The target is the oxidative stress genes repressor from Selenomonadaceae, or possibly one domain of it: MLDNKKVTELLRKKGFKVTPQRLAIYNALCNTKAHPNAEMIFNKLQPYYPTMSLATIYKTVDILHEIGLINILNVGEDSFRYDANTSSHAHICCTECGRVDDIMIDFAKCVEEIASQSSYDVHRHQFYFYGTCAECKAKLNSKAKVS

The starting design is an 82-residue minibinder: SNLSPAERAELARRLGGDQRVIDAIEVAAYKVIFRIDRILRELGGRLSPEAIAQLERNKERLRQDPAAYEEVWQDTLAVVAQ

Predicted complex (target, then binder):
């Protein structure tokens, strides 16, 4: 993850305008592990940048992705989440509330077995897991006791 | 009464810029760009070099002309189906 000076230099080197809104969007992604979608970033930043549109978020995320500063996670049909941690890792999504968490387990042996079984040269991989998070499990258990 | 996305895009151009409609068109176009990125990431090894180049041109077209997002998405599906 880059500080504001380095992000400014990279954006200019790649031919993009540097704006306070673009820096704020990148910093919001660096300062969270929540894997926000565009609406979450918009809601967080709107009080500080009242003229910023949802379209500005999408444009900025596209720029940041093109220059390699973020990954775009597709955790469902048109369900795009953003991650400033560009290292290789897995993600798990709660099907009840939509939270997305990191899974930092080393999958190298699993990938080797997949390559061996398939006889493919595996060039890249992306693991998504889906389940119910601890908070949602607790809420479902409490609702069942009360009802 | 439902307007198709193409009808909304055309109406926004003719009206000279209801900013909310323009923003919605741009959001829709970037969602298509992200779908194309996913296709390139997940299927790129199975696509011809010509198909890959066409999909990259499709993304760039949407950055320049967001209103074309429905047409470009249908073209993308046709390219992948080949």
């Amino acid at each position: 993850m880059l500080d504001n000076k380095k992000v400014t230099e990279l954006l200019r080197k790649k031919g993009f305008k540097v704006t306070p809104q673009r820096l704020a969007i990148y910093n919001a992604l660096c300062n969270t592990k929540a894997h926000p979608n565009a609406e979450m970033i918009f809601n967080k930043l709107q009080p500080y940048y009242p003229t910023m549109s949802l379209a500005t978020i999408y444009k900025t995320v596209d720029i940041l992705h093109e220059i390699g500063l973020i990954n775009i996670l597709n955790v469902g049909e048109d369900s795009f989440r953003y991650d400033a941690n560009t290292s290789s890792h897995a993600h798990i999504c709660c099907t009840e509330c939509g939270r997305v968490d990191d899974i930092m387990i080393d999958f190298a042996k699993c990938v080797e077995e997949i390559a061996s079984q398939s006889s493919y040269d595996v060039h890249r991989h992306q693991f998504y897991f889906y389940g119910t998070c601890a908070e949602c499990k607790a809420k479902l258990n409490s609702k069942a006791k009360v009802s | 009464s439902n307007l198709s996305p193409a009808e909304r895009a055309e109406l926004a151009r003719r009206l000279g810029g209801d900013q909310r409609v323009i923003d919605a068109i741009e959001v829709a176009a970037y969602k298509v760009i992200f779908r194309i990125d996913r296709i390139l990431r997940e299927l790129g090894g199975r696509l011809s070099p010509e198909a890959i180049a066409q999909l990259e041109r499709n993304k760039e077209r949407l950055r320049q002309d967001p209103a074309a997002y429905e047409e470009v998405w249908q073209d993308t599906l046709a390219v992948v189906a080949q």

The site centres on a target helix carrying Leu54, Ala55, Tyr58, Lys59, Val61, Asp62, His65 and Glu66. The target adds Ile72 and Tyr82 from strands, and Ser53, Asn74, Phe80, Arg124, His125 and Gln126 from loops. The binder meets this surface mainly with its first helix, where each edited position lies unless stated otherwise. All structures and outcomes here are computed predictions, plausible but untested by experiment.

Each mutant is made from, and compared with, the parent sequence, meaning the best design so far. Edits always refer to binder residues.

Does Arg35Leu with Asp37His bring about stronger predicted binding than that of the starting design?

Result: Yes, stronger binding is predicted, and both edits enter the parent sequence. Binder Asp37 sits close to the target's Asp62 and Glu66, which share its negative charge. Histidine removes that likely repulsion and adds a hydrogen bond to target His65. Position 35 trades a salt bridge with target Asp78 for nonpolar contact with Phe80, while binder Arg41 gains a hydrogen bond to the backbone of target Ile72. This mutant alone cannot divide the credit between its edits.

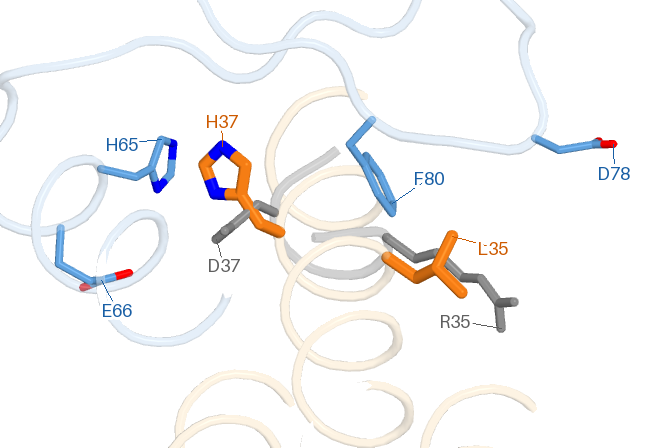
Asp37His and Arg35Leu, with old side chains in gray, new ones in orange, and target His65, Glu66, Asp78 and Phe80 in blue. Throughout, dashed lines are the polar contacts of just the one model drawn; the text follows the consensus of the predictions, so the two can differ.

Were the binder to carry Lys31Phe and Phe34Met, how would it fare against the target?

Result: Likely far worse than the parent sequence, so neither edit is kept. Binder Phe34 lies among target Tyr58, Val61, Asp62, Ile72, Phe80 and Tyr82, and methionine fails to reach Tyr58 and Val61. Position 31 also leaves target Tyr58, turning to Phe80. New contacts elsewhere, including a salt bridge from binder Arg8 to target Glu39, do not compensate. Uncovering Tyr58 is a plausible cause, and both edits contribute to that.

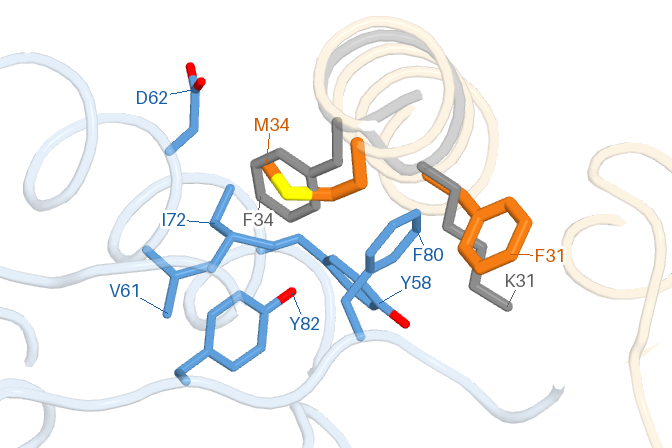
Phe34Met and Lys31Phe beside target Tyr58, Val61, Asp62, Ile72, Phe80 and Tyr82.

Is Arg8Val with Glu42Ala expected to increase the binder's affinity?

Result: No; a decrease is expected, and the parent sequence stands. Position 8 has no lasting contact with the target in either form. Alanine at 42 cannot make the glutamate's hydrogen bond to target Asn74. Binder Phe34 also loses target Tyr82, and binder Arg41 its bond to the Ile72 backbone. These losses may explain the decline, although an effect of Val8 on the binder's own helix cannot be excluded.

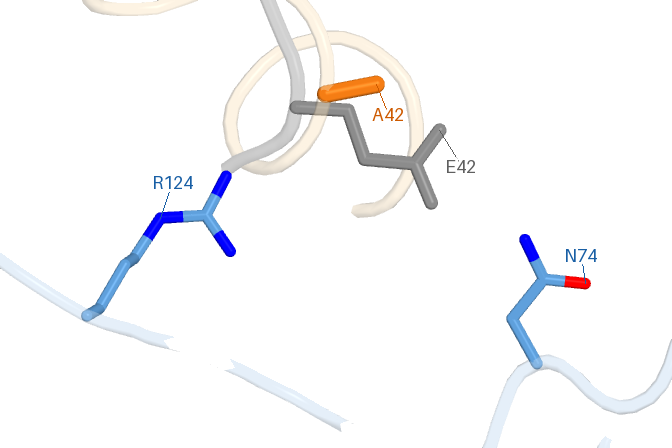
Glu42Ala beside target Asn74 and Arg124.

With Arg41Trp, does the modelled binder become less sticky toward the target?

Result: No, it is predicted to become stickier, and Trp41 is carried forward. The backbone hydrogen bond with target Arg124 survives, while the bond to Ile72 goes. The broad indole ring rests against target Arg124 and Gln126, and the residue hydrogen-bonds to the latter. Binder His37 also reaches target Ile72. The gain could come from the added contact or from removing a positive charge near Arg124.

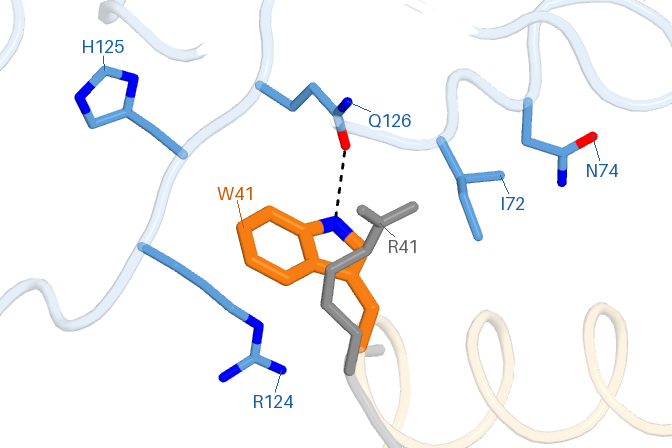
Arg41Trp with target Ile72, Asn74, Arg124, His125 and Gln126.

Does Leu35Arg with His37Pro render the binder less effective at binding in the model?

Result: Yes, it is predicted to be far less effective, and the edits are dropped. In the parent sequence, Leu35 meets target Phe80, and His37 meets target His65 and Ile72. The mutant cannot be placed reliably on the target, so its contacts are unknown. Proline lacks the backbone NH that a helix needs, making it the likelier culprit.

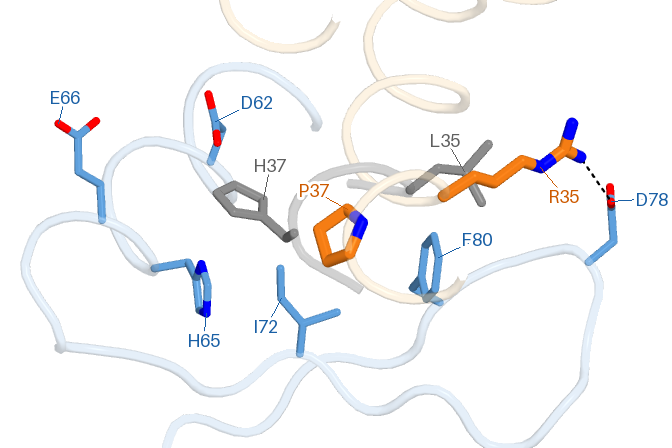
His37Pro and Leu35Arg with target Asp62, His65, Glu66, Ile72, Asp78 and Phe80.

Does Val27Phe bring about stronger predicted binding than that of the parent sequence?

Result: No, computed binding weakens greatly, and valine stays. Both side chains contact target Leu54, Ala55 and Tyr58, but the surrounding interface rearranges. Binder Glu26, Phe34 and Leu35 lose their packing against target Lys59, Ile72 and Phe80, respectively, while binder Arg38 finds the backbone of target Glu77 and Asp78. The ring seems too large for this spot and probably displaces the helix.

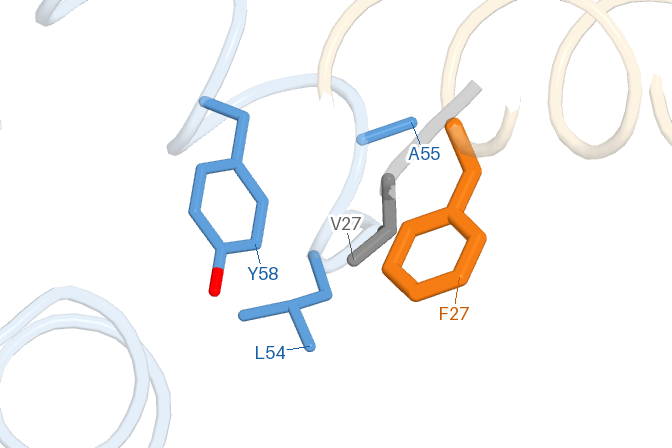
Val27Phe against target Leu54, Ala55 and Tyr58.

Were the binder to carry Asp23Ile and Val27Asn, how would it fare?

Result: Likely much worse than the parent sequence, which is retained. No dependable bound arrangement emerges. Before the edits, binder Asp23 only grazes target Ser53 and Ala55, whereas Val27 nestles against Leu54, Ala55 and Tyr58. A polar amide probably suits that largely nonpolar patch poorly, but the isoleucine may do harm as well.

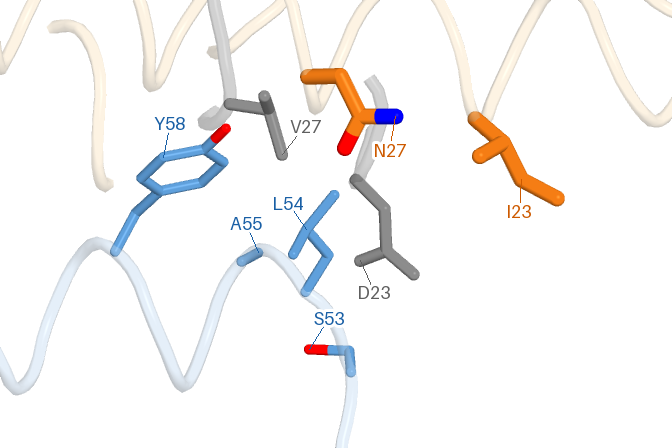
Val27Asn and Asp23Ile with target Ser53, Leu54, Ala55 and Tyr58.

Is Lys31Arg with His37Arg expected to increase affinity for the target?

Result: No; a large decrease is expected, and neither edit is adopted. Position 31 still lies against target Tyr58. Binder Arg37 gains salt bridges to target Asp62 and Glu66 and a hydrogen bond to His65, but gives up Ile72. These contacts look mostly favorable and do not readily explain so large a drop.

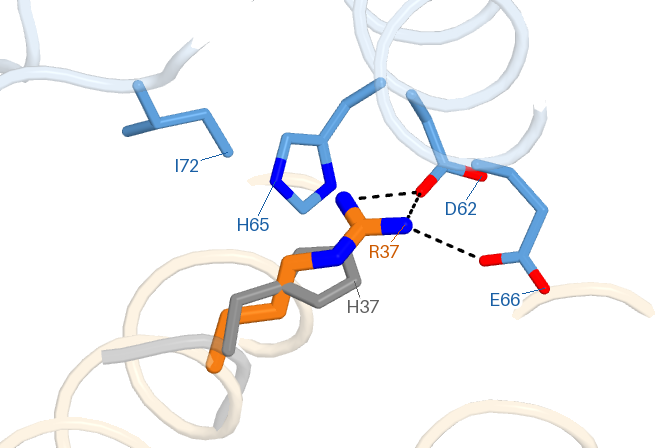
His37Arg beside target Asp62, His65, Glu66 and Ile72.

With His37Asn and Ala78Glu, is the binder predicted to become less sticky?

Result: Yes, far less sticky in the model, so the parent sequence is unchanged. Where histidine leans on target His65 and Ile72, the smaller asparagine only brushes His65 and Glu66. Position 78, on the binder's third helix, makes no persistent target contact either way. Lost packing at 37 is the simpler explanation, though an indirect effect of Glu78 remains possible.

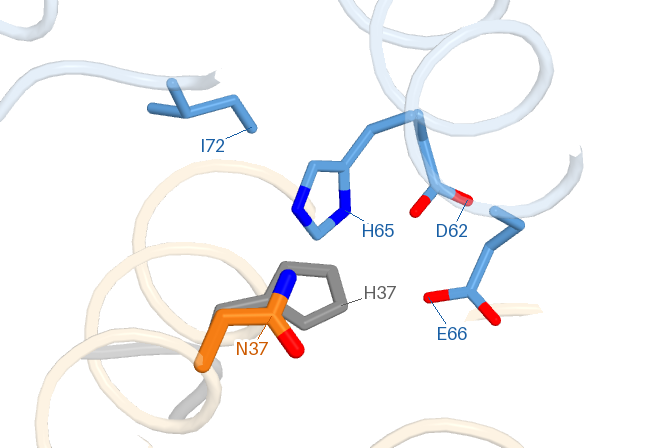
His37Asn with target Asp62, His65, Glu66 and Ile72.

Does Trp41Thr render the modelled binder less effective?

Result: No; it is predicted to be about equally effective, and tryptophan stays. Threonine keeps the backbone hydrogen bond with target Arg124 but loses the packing there and all contact with Gln126. Since this costs so little, the earlier gain at 41 may owe more to removing arginine than to adding a large ring.

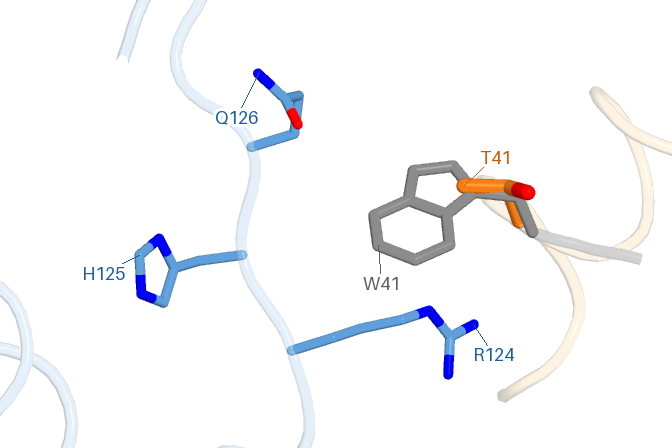
Trp41Thr beside target Arg124, His125 and Gln126.

Does Glu42Arg bring about stronger computed binding?

Result: No; predicted binding roughly matches the parent sequence, which keeps Glu42. The glutamate now only skims target Arg124, and arginine makes a backbone hydrogen bond there. Binder Arg38 shifts from target Asn74 to Phe80. Tolerance of a charge reversal suggests that the sign of the charge at 42 matters little.

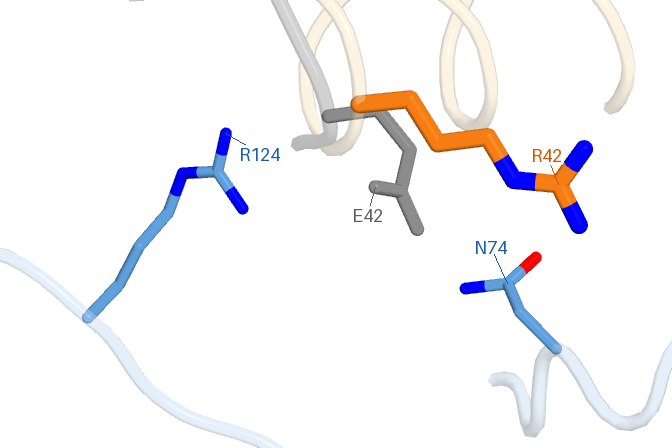
Glu42Arg with target Asn74 and Arg124.

Were the binder to carry His37Lys, how would it fare relative to the parent sequence?

Result: Likely better, and Lys37 joins the parent sequence. Lysine preserves histidine's contact with target His65 and Ile72, and adds salt bridges to Asp62 and Glu66 and a hydrogen bond to His65. Binder Arg38 also picks up target Phe80. Lysine appears to serve both parts of this site, offering a charged tip to the acids and a flexible hydrocarbon stem for packing.

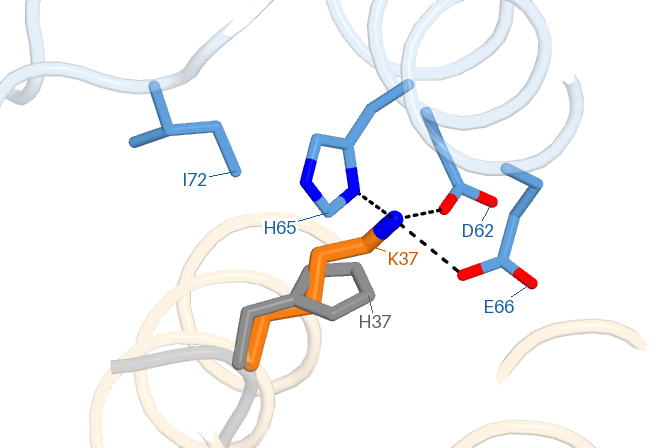
His37Lys among target Asp62, His65, Glu66 and Ile72.

Is Arg63Thr expected to increase the binder's affinity?

Result: No; a steep decrease is expected, so arginine remains. From the binder's second helix, Arg63 forms salt bridges with target Asp62 and Glu66. Short, neutral threonine holds on to neither. Contacts also lapse along the first helix, including that of binder Lys37 with target Ile72. The arginine probably both complements the acidic patch and steadies the binder's position.

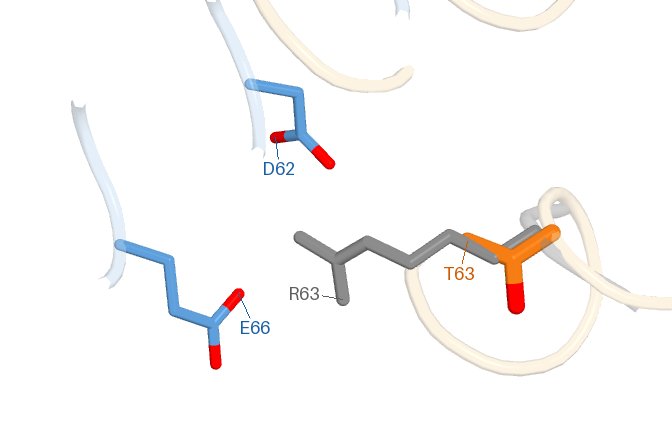
Arg63Thr opposite target Asp62 and Glu66.

With Asp23Leu, does the binder become less sticky in the model?

Result: Yes, it is predicted to be much less sticky, and the edit is discarded. Aspartate lies at the rim, in faint contact with target Ser53 and Ala55. Leucine settles against Ser53, while the distant binder Trp41 loses its hydrogen bond to target Gln126. The rim may prefer a small polar residue, but the contacts do not account for the size of the loss.

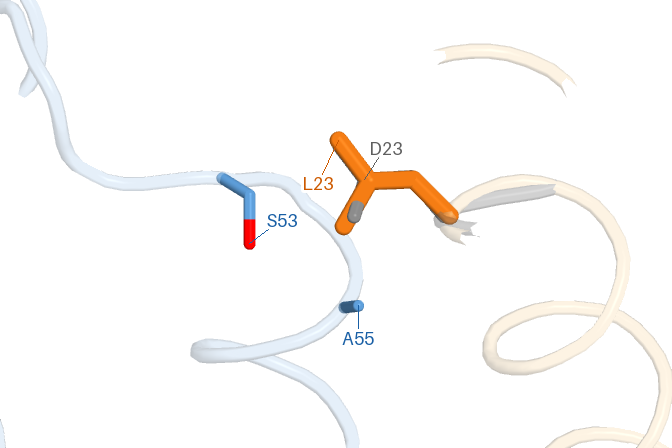
Asp23Leu near target Ser53 and Ala55.

Does Leu35Ile with Arg63Val render the binder less effective in the prediction?

Result: Yes, it is computed to be far less effective, and both edits are left behind. Valine, like threonine, forfeits the salt bridges to target Asp62 and Glu66, and isoleucine scarcely reaches Phe80. Binder Lys37 also loses its bridge to target Glu66, and binder Phe34 its contact with Tyr82. Given the Arg63Thr result, losing arginine could be enough, though Ile35 may contribute.

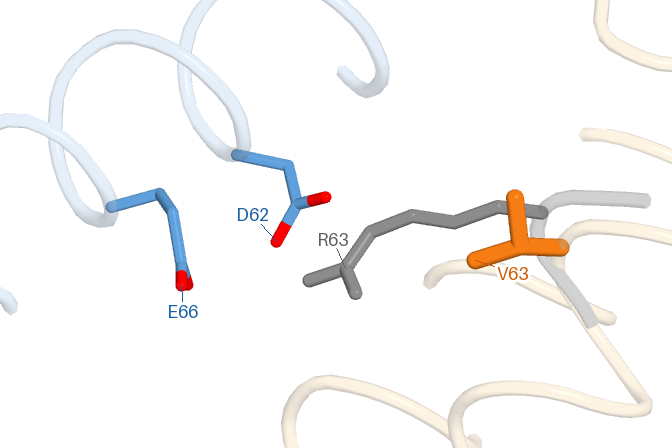
Arg63Val opposite target Asp62 and Glu66.

Does Lys37Arg bring about stronger predicted binding?

Result: No, modelled binding weakens sharply, and lysine is kept. Arginine makes the same salt bridges to target Asp62 and Glu66 and the same hydrogen bond to His65. However, it loses target Ile72, and binder Leu35 parts from Phe80. Both mutants with Arg37 thus fare badly, suggesting that charge is insufficient and the wide guanidinium group fits poorly.

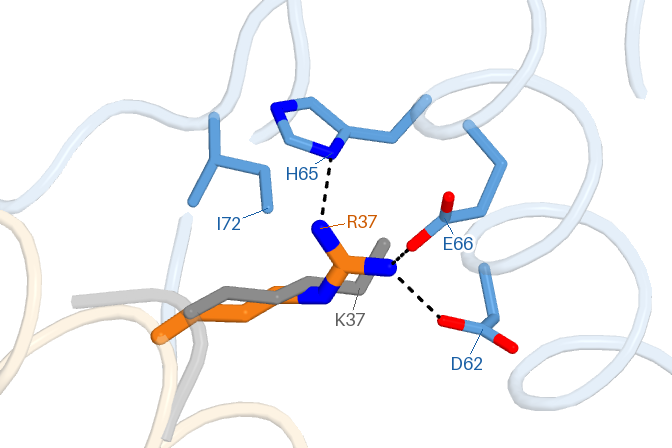
Lys37Arg among target Asp62, His65, Glu66 and Ile72.

Were the binder to carry Tyr30Gln, how would it fare against the target?

Result: Likely far worse than the parent sequence, so tyrosine stays. Its ring spans target Tyr58, Lys59 and Asp62, whereas glutamine misses Asp62. Binder Lys37 also slips off target Ile72, and binder Trp41 loses its hydrogen bond to Gln126. A broad, rigid ring probably covers the target helix better than a flexible amide.

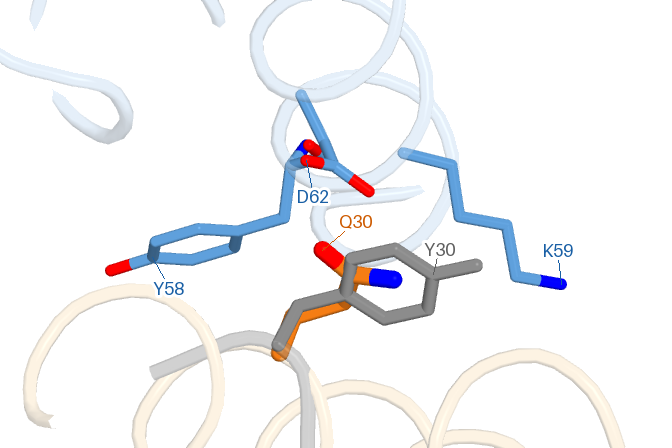
Tyr30Gln against target Tyr58, Lys59 and Asp62.

Is Arg38Ile expected to increase affinity for the target?

Result: No; little change is expected, and the parent sequence keeps arginine. Isoleucine maintains contact with target Asn74 and Phe80 and adds Ile72, while binder Trp41 loses hold of Gln126. Position 38 seems to contribute through packing, with no evident need for a charge.

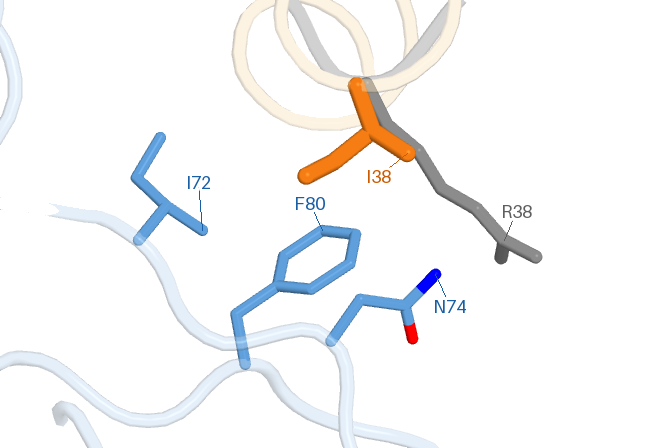
Arg38Ile beside target Ile72, Asn74 and Phe80.

With Leu35Arg, is the binder predicted to become less sticky?

Result: No, about equally sticky in the model, and leucine remains. Arginine makes only glancing contact with target Phe80, so leucine's closer fit appears dispensable. This hints that position 37 drives both the gain from Arg35Leu with Asp37His and the loss from Leu35Arg with His37Pro, although the surrounding sequence differs here.

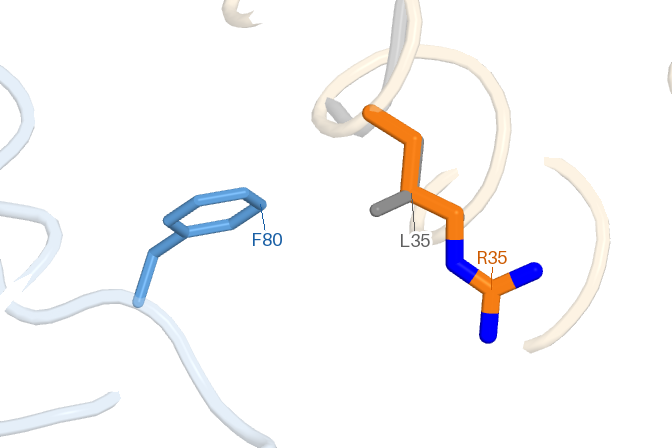
Leu35Arg beside target Phe80.

The best design overall carries Arg35Leu, Asp37Lys and Arg41Trp relative to the start. It is predicted to bind far better than the starting design, with a confidently modelled interface.

Its sequence is: SNLSPAERAELARRLGGDQRVIDAIEVAAYKVIFLIKRILWELGGRLSPEAIAQLERNKERLRQDPAAYEEVWQDTLAVVAQ

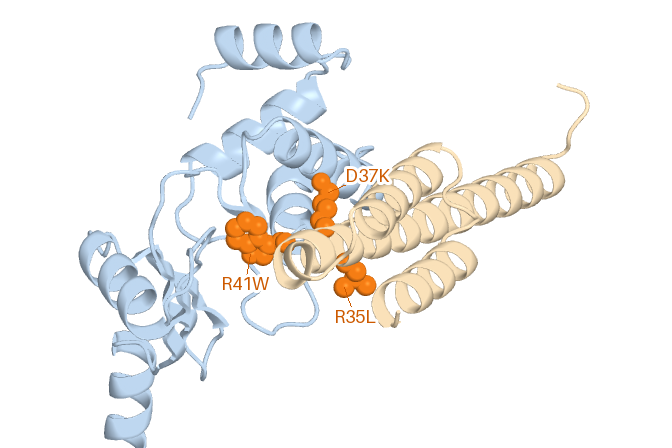
The whole final complex, with the target in pale blue, the binder in pale orange, and side chains that differ from the start as orange spheres.

For this target, the predictions favor positive charge facing its Asp62 and Glu66. Binder Lys37 and Arg63 supply that charge, joined by the binder's own Lys59, whose salt bridge to Glu66 is untested. Shape also counts at 37: lysine does best, histidine next, and arginine poorly. Aspartate, asparagine and proline there appear unfavorable too, though each is compared only alongside another edit.

The predictions also favor close packing around target Tyr58, with a small nonpolar residue at binder position 27 and an aromatic ring at 30. Binder Lys31 and Phe34 are best preserved, on the evidence of their joint replacement. Positions 35, 38, 41 and 42 allow more freedom: leucine or arginine serves at 35, arginine or isoleucine at 38, tryptophan or threonine at 41, and either charge at 42.

The changes to avoid, by these predictions, are removing binder Arg63 or the Tyr30 ring, adding bulk at 27, placing a large hydrophobic residue at 23, and putting proline in the contact helix.